# Minibinder variants against Arabidopsis HCS1

The target is chloroplastic biotin--protein ligase 1 (HCS1) from Arabidopsis thaliana.

Target sequence: AMESDASCSLVLCGKSSVETEVAKGLKNKNSLKLPDNTKVSLILESEAKNLVKDDDNSFNLSLFMNSIITHRFGRFLIWSPRLSSTHDVVSHNFSELPVGSVCVTDIQFKGRGRTKNVWESPKGCLMYSFTLEMEDGRVVPLIQYVVSLAVTEAVKDVCDKKGLPYIDVKIKWPNDLYVNGLKVGGILCTSTYRSKKFNVSVGVGLNVDNGQPTTCLNAVLKGMAPESNLLKREEILGAFFHKFEKFFDLFMDQGFKSLEELYYRTWLHSEQRVIVEDKVEDQVVQNVVTIQGLTSSGYLLAVGDDNQMYELHPDGNSFDFFKGLVRRKI

Starting binder sequence: SPEELADQIRELADQLRELVDEFQRAVENGDMDRAHELLLEIMILAWRILDLARELLWALGDPEARELLRIAYELMYLAFDFMRAIRQGDLDRAQEILQDMRELADRLLELVQELRERS

A model of the two together, with the target as the first chain:
Amino acid sequence: AMESDASCSLVLCGKSSVETEVAKGLKNKNSLKLPDNTKVSLILESEAKNLVKDDDNSFNLSLFMNSIITHRFGRFLIWSPRLSSTHDVVSHNFSELPVGSVCVTDIQFKGRGRTKNVWESPKGCLMYSFTLEMEDGRVVPLIQYVVSLAVTEAVKDVCDKKGLPYIDVKIKWPNDLYVNGLKVGGILCTSTYRSKKFNVSVGVGLNVDNGQPTTCLNAVLKGMAPESNLLKREEILGAFFHKFEKFFDLFMDQGFKSLEELYYRTWLHSEQRVIVEDKVEDQVVQNVVTIQGLTSSGYLLAVGDDNQMYELHPDGNSFDFFKGLVRRKI
Amino acid sequence: SPEELADQIRELADQLRELVDEFQRAVENGDMDRAHELLLEIMILAWRILDLARELLWALGDPEARELLRIAYELMYLAFDFMRAIRQGDLDRAQEILQDMRELADRLLELVQELRERS
């Protein structure tokens, strides 16, 4: 077993006086906790001079907060230069934090992907997690698609505002982001049910300026426009919350169908033909299906050459869309 | 091609103008089910116009294409404001926003025509 850290410092930053008073209250009560009995020191932004060095690579709290124009999401920020998991911070402290709070770190060393694999977050990667509430559990799984869309649109918005080339970030169902066939990001949503509400925690990793392990957005830009200004994590995160808040409001008001066309224009799978493998009496049976879209519950909808409808689930199938193969996990 | 993109934007701007008129009639007739359906159609058109404006700017890079993109962003933000006004039951505000959207659609048509005449 690894020896646990002696302490972890979390810097609290609010957009306005309302959020700043929440930060002061949290500090006075020392009310935030992390798993593994890690001791937590809460520091107000105004007190964080030794953590706010003139370091080009650290997340710029002022730049991010100046960009925030939202009413709910991203107005309360928790930052640490190193964390085991931004997702753990917001999920373990859900009830203590304002809904819509975001945790960001420069380096994450125990992050999690959808499959329990550890997501390592080298410097330059935008790693954040935030919270929301929903009442209807049937549509909670659709949040990951709303988040995916908001990330892709945020990148486009920042590029448009800065006069940069269009970066075509594509969505690989259900929760991965790709550019030029290489993964640049991932999304993890978890939820718990409490007091007649679903408490949803969303984690996002996006390769903005990191050199490993795959590509990053700034590497793509350098290939397209070598002399241009590069993307900053703070700009993308601000644009993300602006888009996400609007998309979330639309989603809650009109359902996912209101975002569906934009989503399908951004995803990799339009009309993709794949082979679905089943086992029938110890034999592998293969069926060719054409991907049609998502069901109302957020599962993958396909039509076979036999004109039968197939509903494919992330938990029930193993997916290799680049090889065109879907295996049932049963 | 830039000409195909401009033609698609023109078609969507015309459709948007028609939807604004149809929404006004639906509200005048008390047909709120139809008014809510039109909200979704208007949102979809706004996004399509924005996507096409992005592509056109990358194809041309000139000041008219940049102005077209700016108007497309404004149109999309008005569509979200329209949704909020409808949700709040503020039909007077909703009608003001639709008039602004109509004016922007007219401006889009003018810019597309100017781009076509230059080609």

All structures and binding outcomes here come from computation, and none has been measured.

## R54->N

Replacing R54 on the binder's second helix with asparagine gives a variant far inferior by the score to the starting design. The arginine forms salt bridges with target E153, D157 and D160, and lies against target K156 despite their shared charge. With asparagine, the binder has no reliably predicted placement. A short, neutral amide probably cannot replace a long cation at this acidic cluster. The start remains the working design.

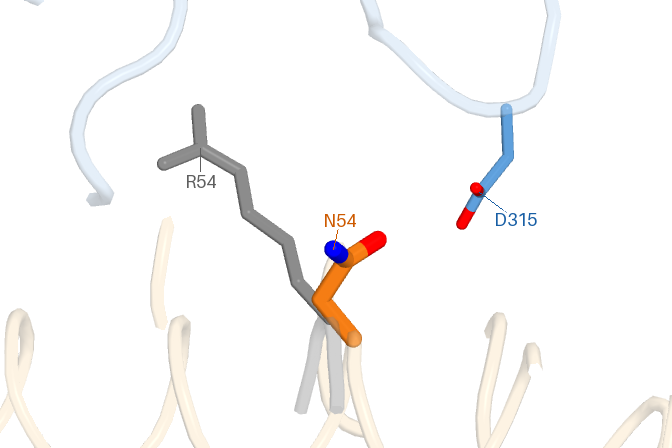
R54->N near target D315, with the old binder overlaid on the new pose; the old side chain is gray, the new one orange and the target residue blue. Here and below, any dashes link polar atoms that lie close in one sampled model; the text goes by what most predictions agree on, which may be fewer bonds.

## M43->L

Leucine in place of M43, also on helix 2, leaves the score about level. The methionine rests against target L250, which the leucine only grazes. Elsewhere, contacts shift in both directions: binder Y77 gains a hydrogen bond to target D157, for example, while binder R48 loses its salt bridge to target E261. These changes may offset one another, and the leucine is not adopted.

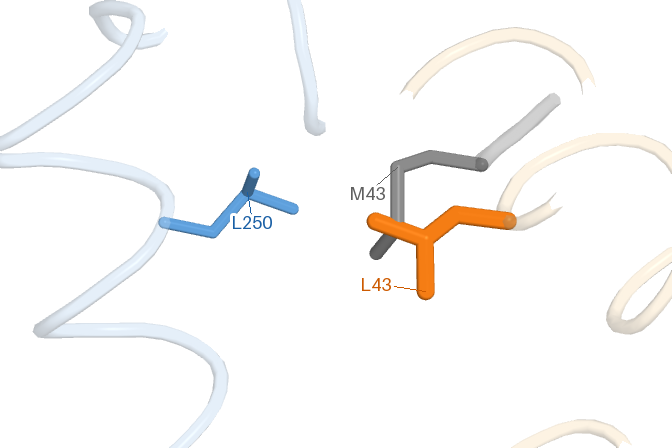
M43->L beside target L250.

## Y73->R

Arginine at position 73 on binder helix 3 is far inferior to tyrosine by the score. Y73 both hydrogen-bonds to and lies against target D157 and D160. A cation might seem suited to two aspartates, yet the predicted complex becomes uncertain. The site may need the ring's shape and hydroxyl position, especially since binder R54 already supplies a positive charge to the same pair. Y73 stays.

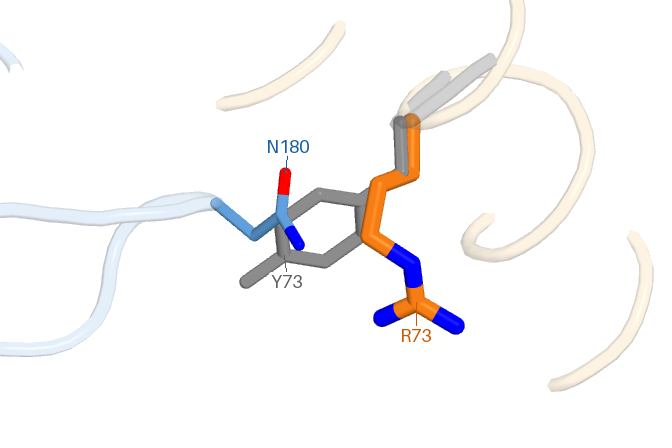
Y73->R with target N180, the old binder superimposed on the new pose.

## M43->F

With phenylalanine at binder position 43, the variant is superior by the score. Where methionine contacts only target L250, the ring reaches L250, L259 and L262. Since leucine makes little difference here, the likely benefit is a broader side chain that fills more of this nonpolar patch. F43 enters the working design.

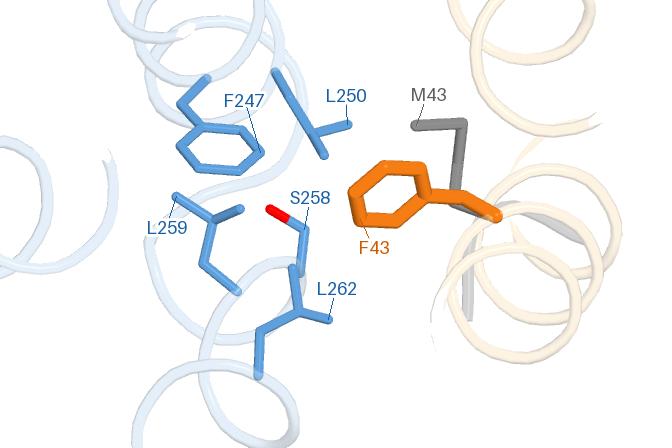
M43->F among target F247, L250, S258, L259 and L262.

## I44->R

Changing the neighbouring I44 to arginine yields a variant superior by the score to the F43 design. Isoleucine hardly reaches target E261, whereas arginine lies along it and donates a hydrogen bond to the backbone of target K257. A long side chain with a polar tip seems to suit this charged stretch of helix. The gain comes even though binder F43 loses contact with target L262, and binder W58 with target G163 and L164. R44 is carried forward with F43.

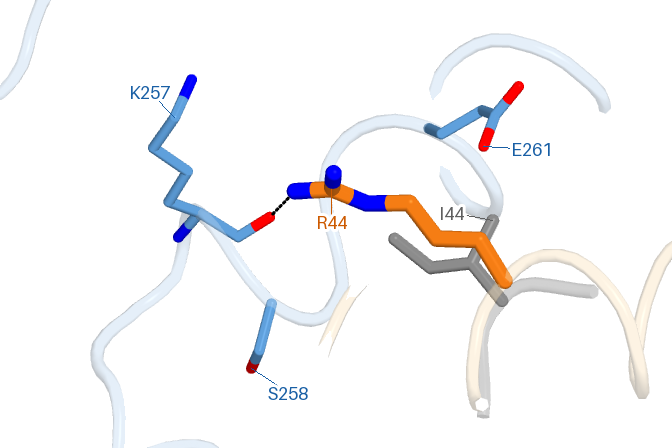
I44->R alongside target K257, S258 and E261.

## W58->H

The score is essentially unchanged when histidine replaces W58, near the end of binder helix 2. Tryptophan leans on P165 in a target loop, and the smaller ring only brushes it. New contacts elsewhere may compensate, including a hydrogen bond from binder R66 to the backbone of target D160 and a salt bridge from binder R84 to target D249. The working design does not change.

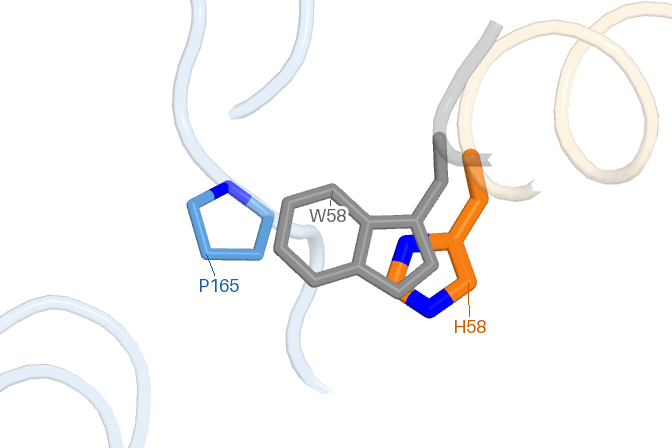
W58->H next to target P165.

## L69->H

Histidine for L69 on binder helix 3 makes the variant far inferior by the score. The leucine sits against target D160, the aspartate also engaged by binder R54 and Y73. After the substitution, no dependable binding arrangement is predicted. Leucine may shelter those polar interactions in a way that a rigid, more polar ring cannot, although its one contact does not fully explain so large a drop. L69 is retained.

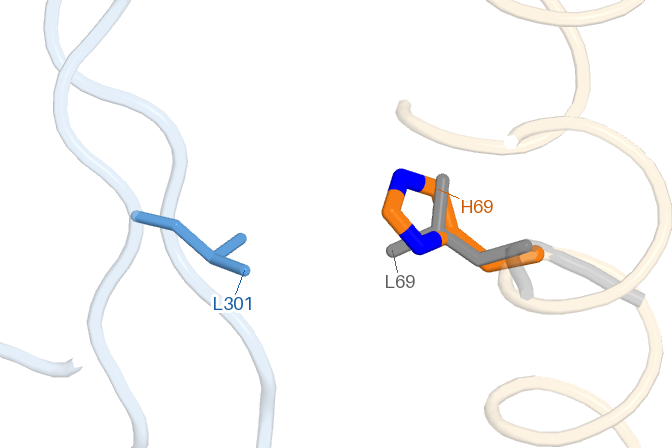
L69->H and target L301, with the old binder laid over the new pose.

## D51->E

Lengthening D51 on binder helix 2 to glutamate produces a near tie by the score. Either acid forms a salt bridge with target R265 and lies close to the like-charged target E153. Glutamate adds some packing against R265, while binder R48 loses its salt bridge to target E261. The extra methylene appears to leave the overall balance much as it was, and the working design keeps D51.

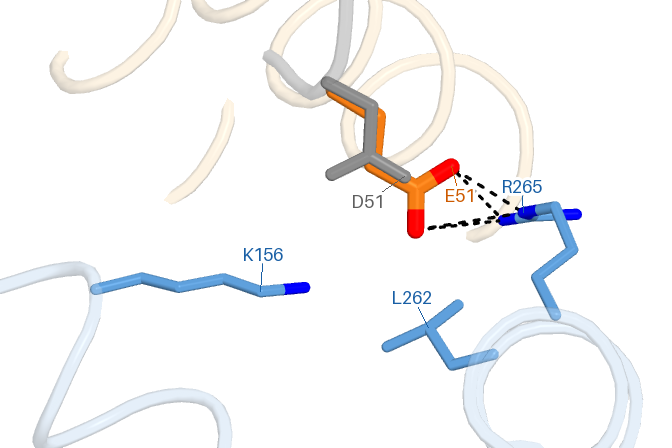
D51->E with target K156, L262 and R265.

## L40->K

A variant with lysine instead of L40 on binder helix 2 is far inferior by the score. Leucine contacts target S258, next to the nonpolar patch, while the lysine variant cannot be placed with confidence. One plausible reason is that binding would partly bury a charge without an acidic partner, close to target K257. The substitution is dropped.

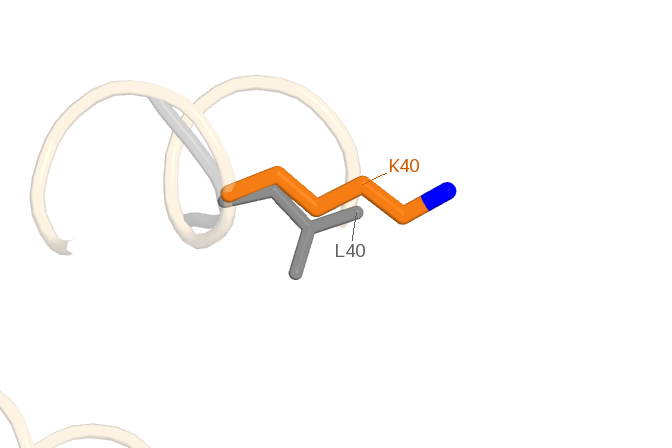
L40->K with the old binder overlaid on the new pose and no target residue near enough to draw.

## W58->Q

Glutamine at binder position 58 is about equal to tryptophan by the score. It preserves the contact with target P165 and adds a hydrogen bond to the backbone of target Y166. That bond may only repay the cost of taking the amide out of water. Together with the histidine result, this suggests that a large aromatic ring is dispensable here. Glutamine is not carried forward.

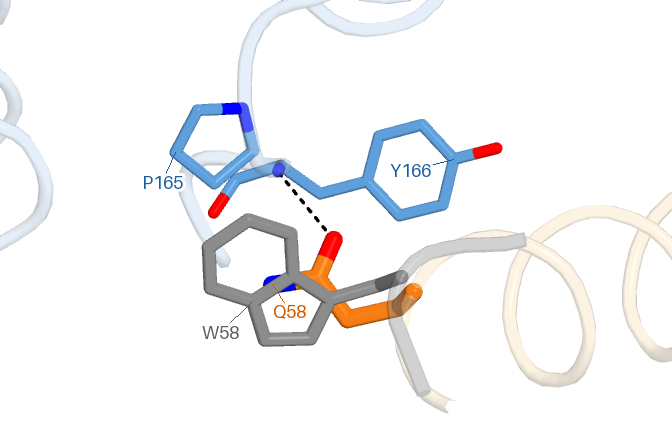
W58->Q beside target P165 and Y166.

## W58->R

Arginine at the same position is superior by the score. It trades tryptophan's contact with target P165 for one with target Y166. A long side chain ending in a flat, positively charged group can sit favorably against a tyrosine ring, which may explain why arginine helps where histidine and glutamine do not. The working design now carries F43, R44 and R58.

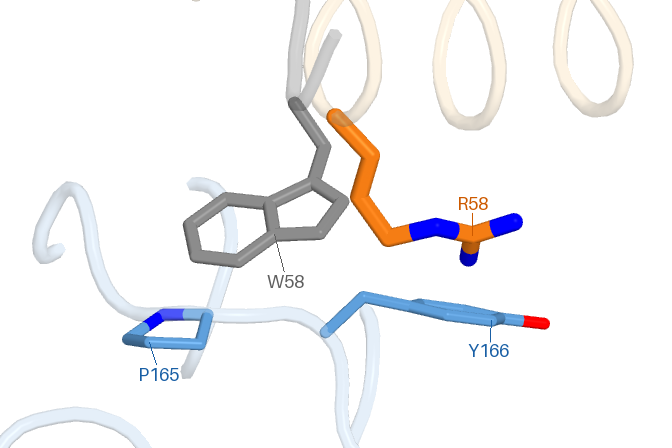
W58->R beside target P165 and Y166.

## H36->K

Swapping H36 on binder helix 2 for lysine scarcely moves the score. Histidine's hydrogen bond to target Q254 gives way to simple packing against that residue. Among other shifts, binder R44 gains a salt bridge to target E261 but loses its bond to the backbone of target K257. The exchanges seem to cancel, and H36 remains.

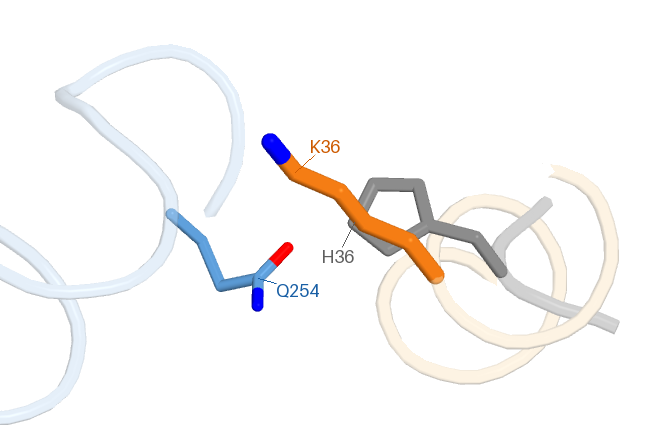
H36->K next to target Q254.

## F43->Y

By the score, tyrosine at binder position 43 is inferior to phenylalanine. Both rings meet target L250, and the variant even adds contacts from binder L40 to target Q254 and from binder R48 to target R265. The contacts therefore do not explain the decline, though placing a hydroxyl in nonpolar surroundings may carry a cost. F43 is kept.

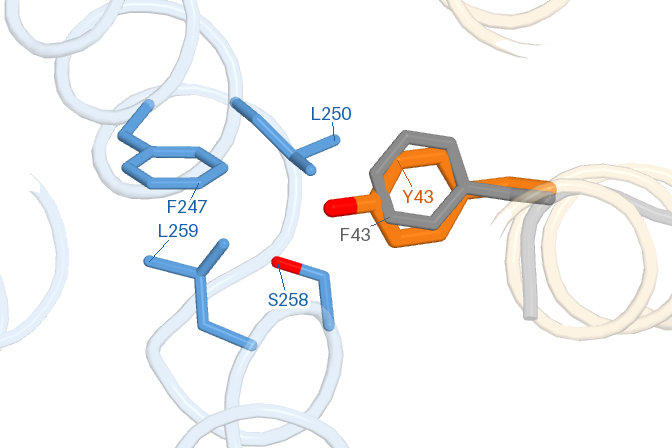
F43->Y among target F247, L250, S258 and L259.

## M83->D

Putting aspartate in place of M83 on binder helix 3 leaves the variant far inferior by the score. Methionine lies against target L250 and Q254; with aspartate, the prediction no longer settles on a trustworthy complex. The short carboxylate probably gives up nonpolar contact and brings a charge to a surface that cannot accommodate it. M83 stays.

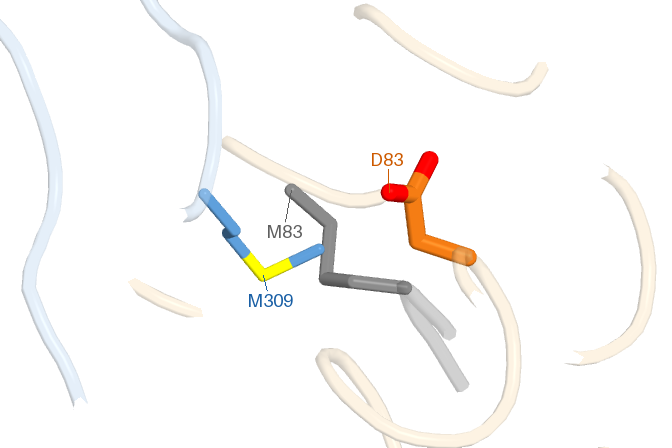
M83->D with target M309, the old binder superimposed on the new pose.

## M43->F/I44->R/W58->R

The best design overall combines these three substitutions. It is far superior to the start by the score, and its interface is predicted with confidence.

Final binder sequence: SPEELADQIRELADQLRELVDEFQRAVENGDMDRAHELLLEIFRLAWRILDLARELLRALGDPEARELLRIAYELMYLAFDFMRAIRQGDLDRAQEILQDMRELADRLLELVQELRERS

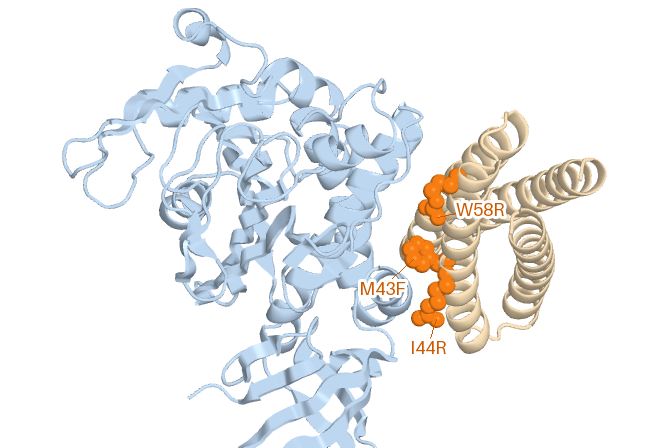
The whole final complex, with the target pale blue, the binder pale orange and the side chains of M43->F/I44->R/W58->R as orange spheres.

## What this target wants from a binder

The predictions favor two binder helices that cover both an acidic cluster and a nonpolar patch. At the cluster, binder R54 pairs with target E153, D157 and D160, supported by tyrosine at 73 and leucine at 69. Around target F247, L250 and L262, they favor phenylalanine at binder position 43, flanked by hydrophobic L40 and M83. Binder W47 and F80 also cover this patch, though no variant tests them.

At the edges, the predictions favor arginine at binder position 44, reaching the backbone of target K257, and at 58, against target Y166. Binder positions 36 and 51 tolerate lysine and glutamate respectively, without clear gain.

For predicted binding, the changes to avoid on the binder are a short neutral side chain at 54, arginine at 73, histidine at 69, a ring hydroxyl at 43, and charges such as lysine at 40 or aspartate at 83.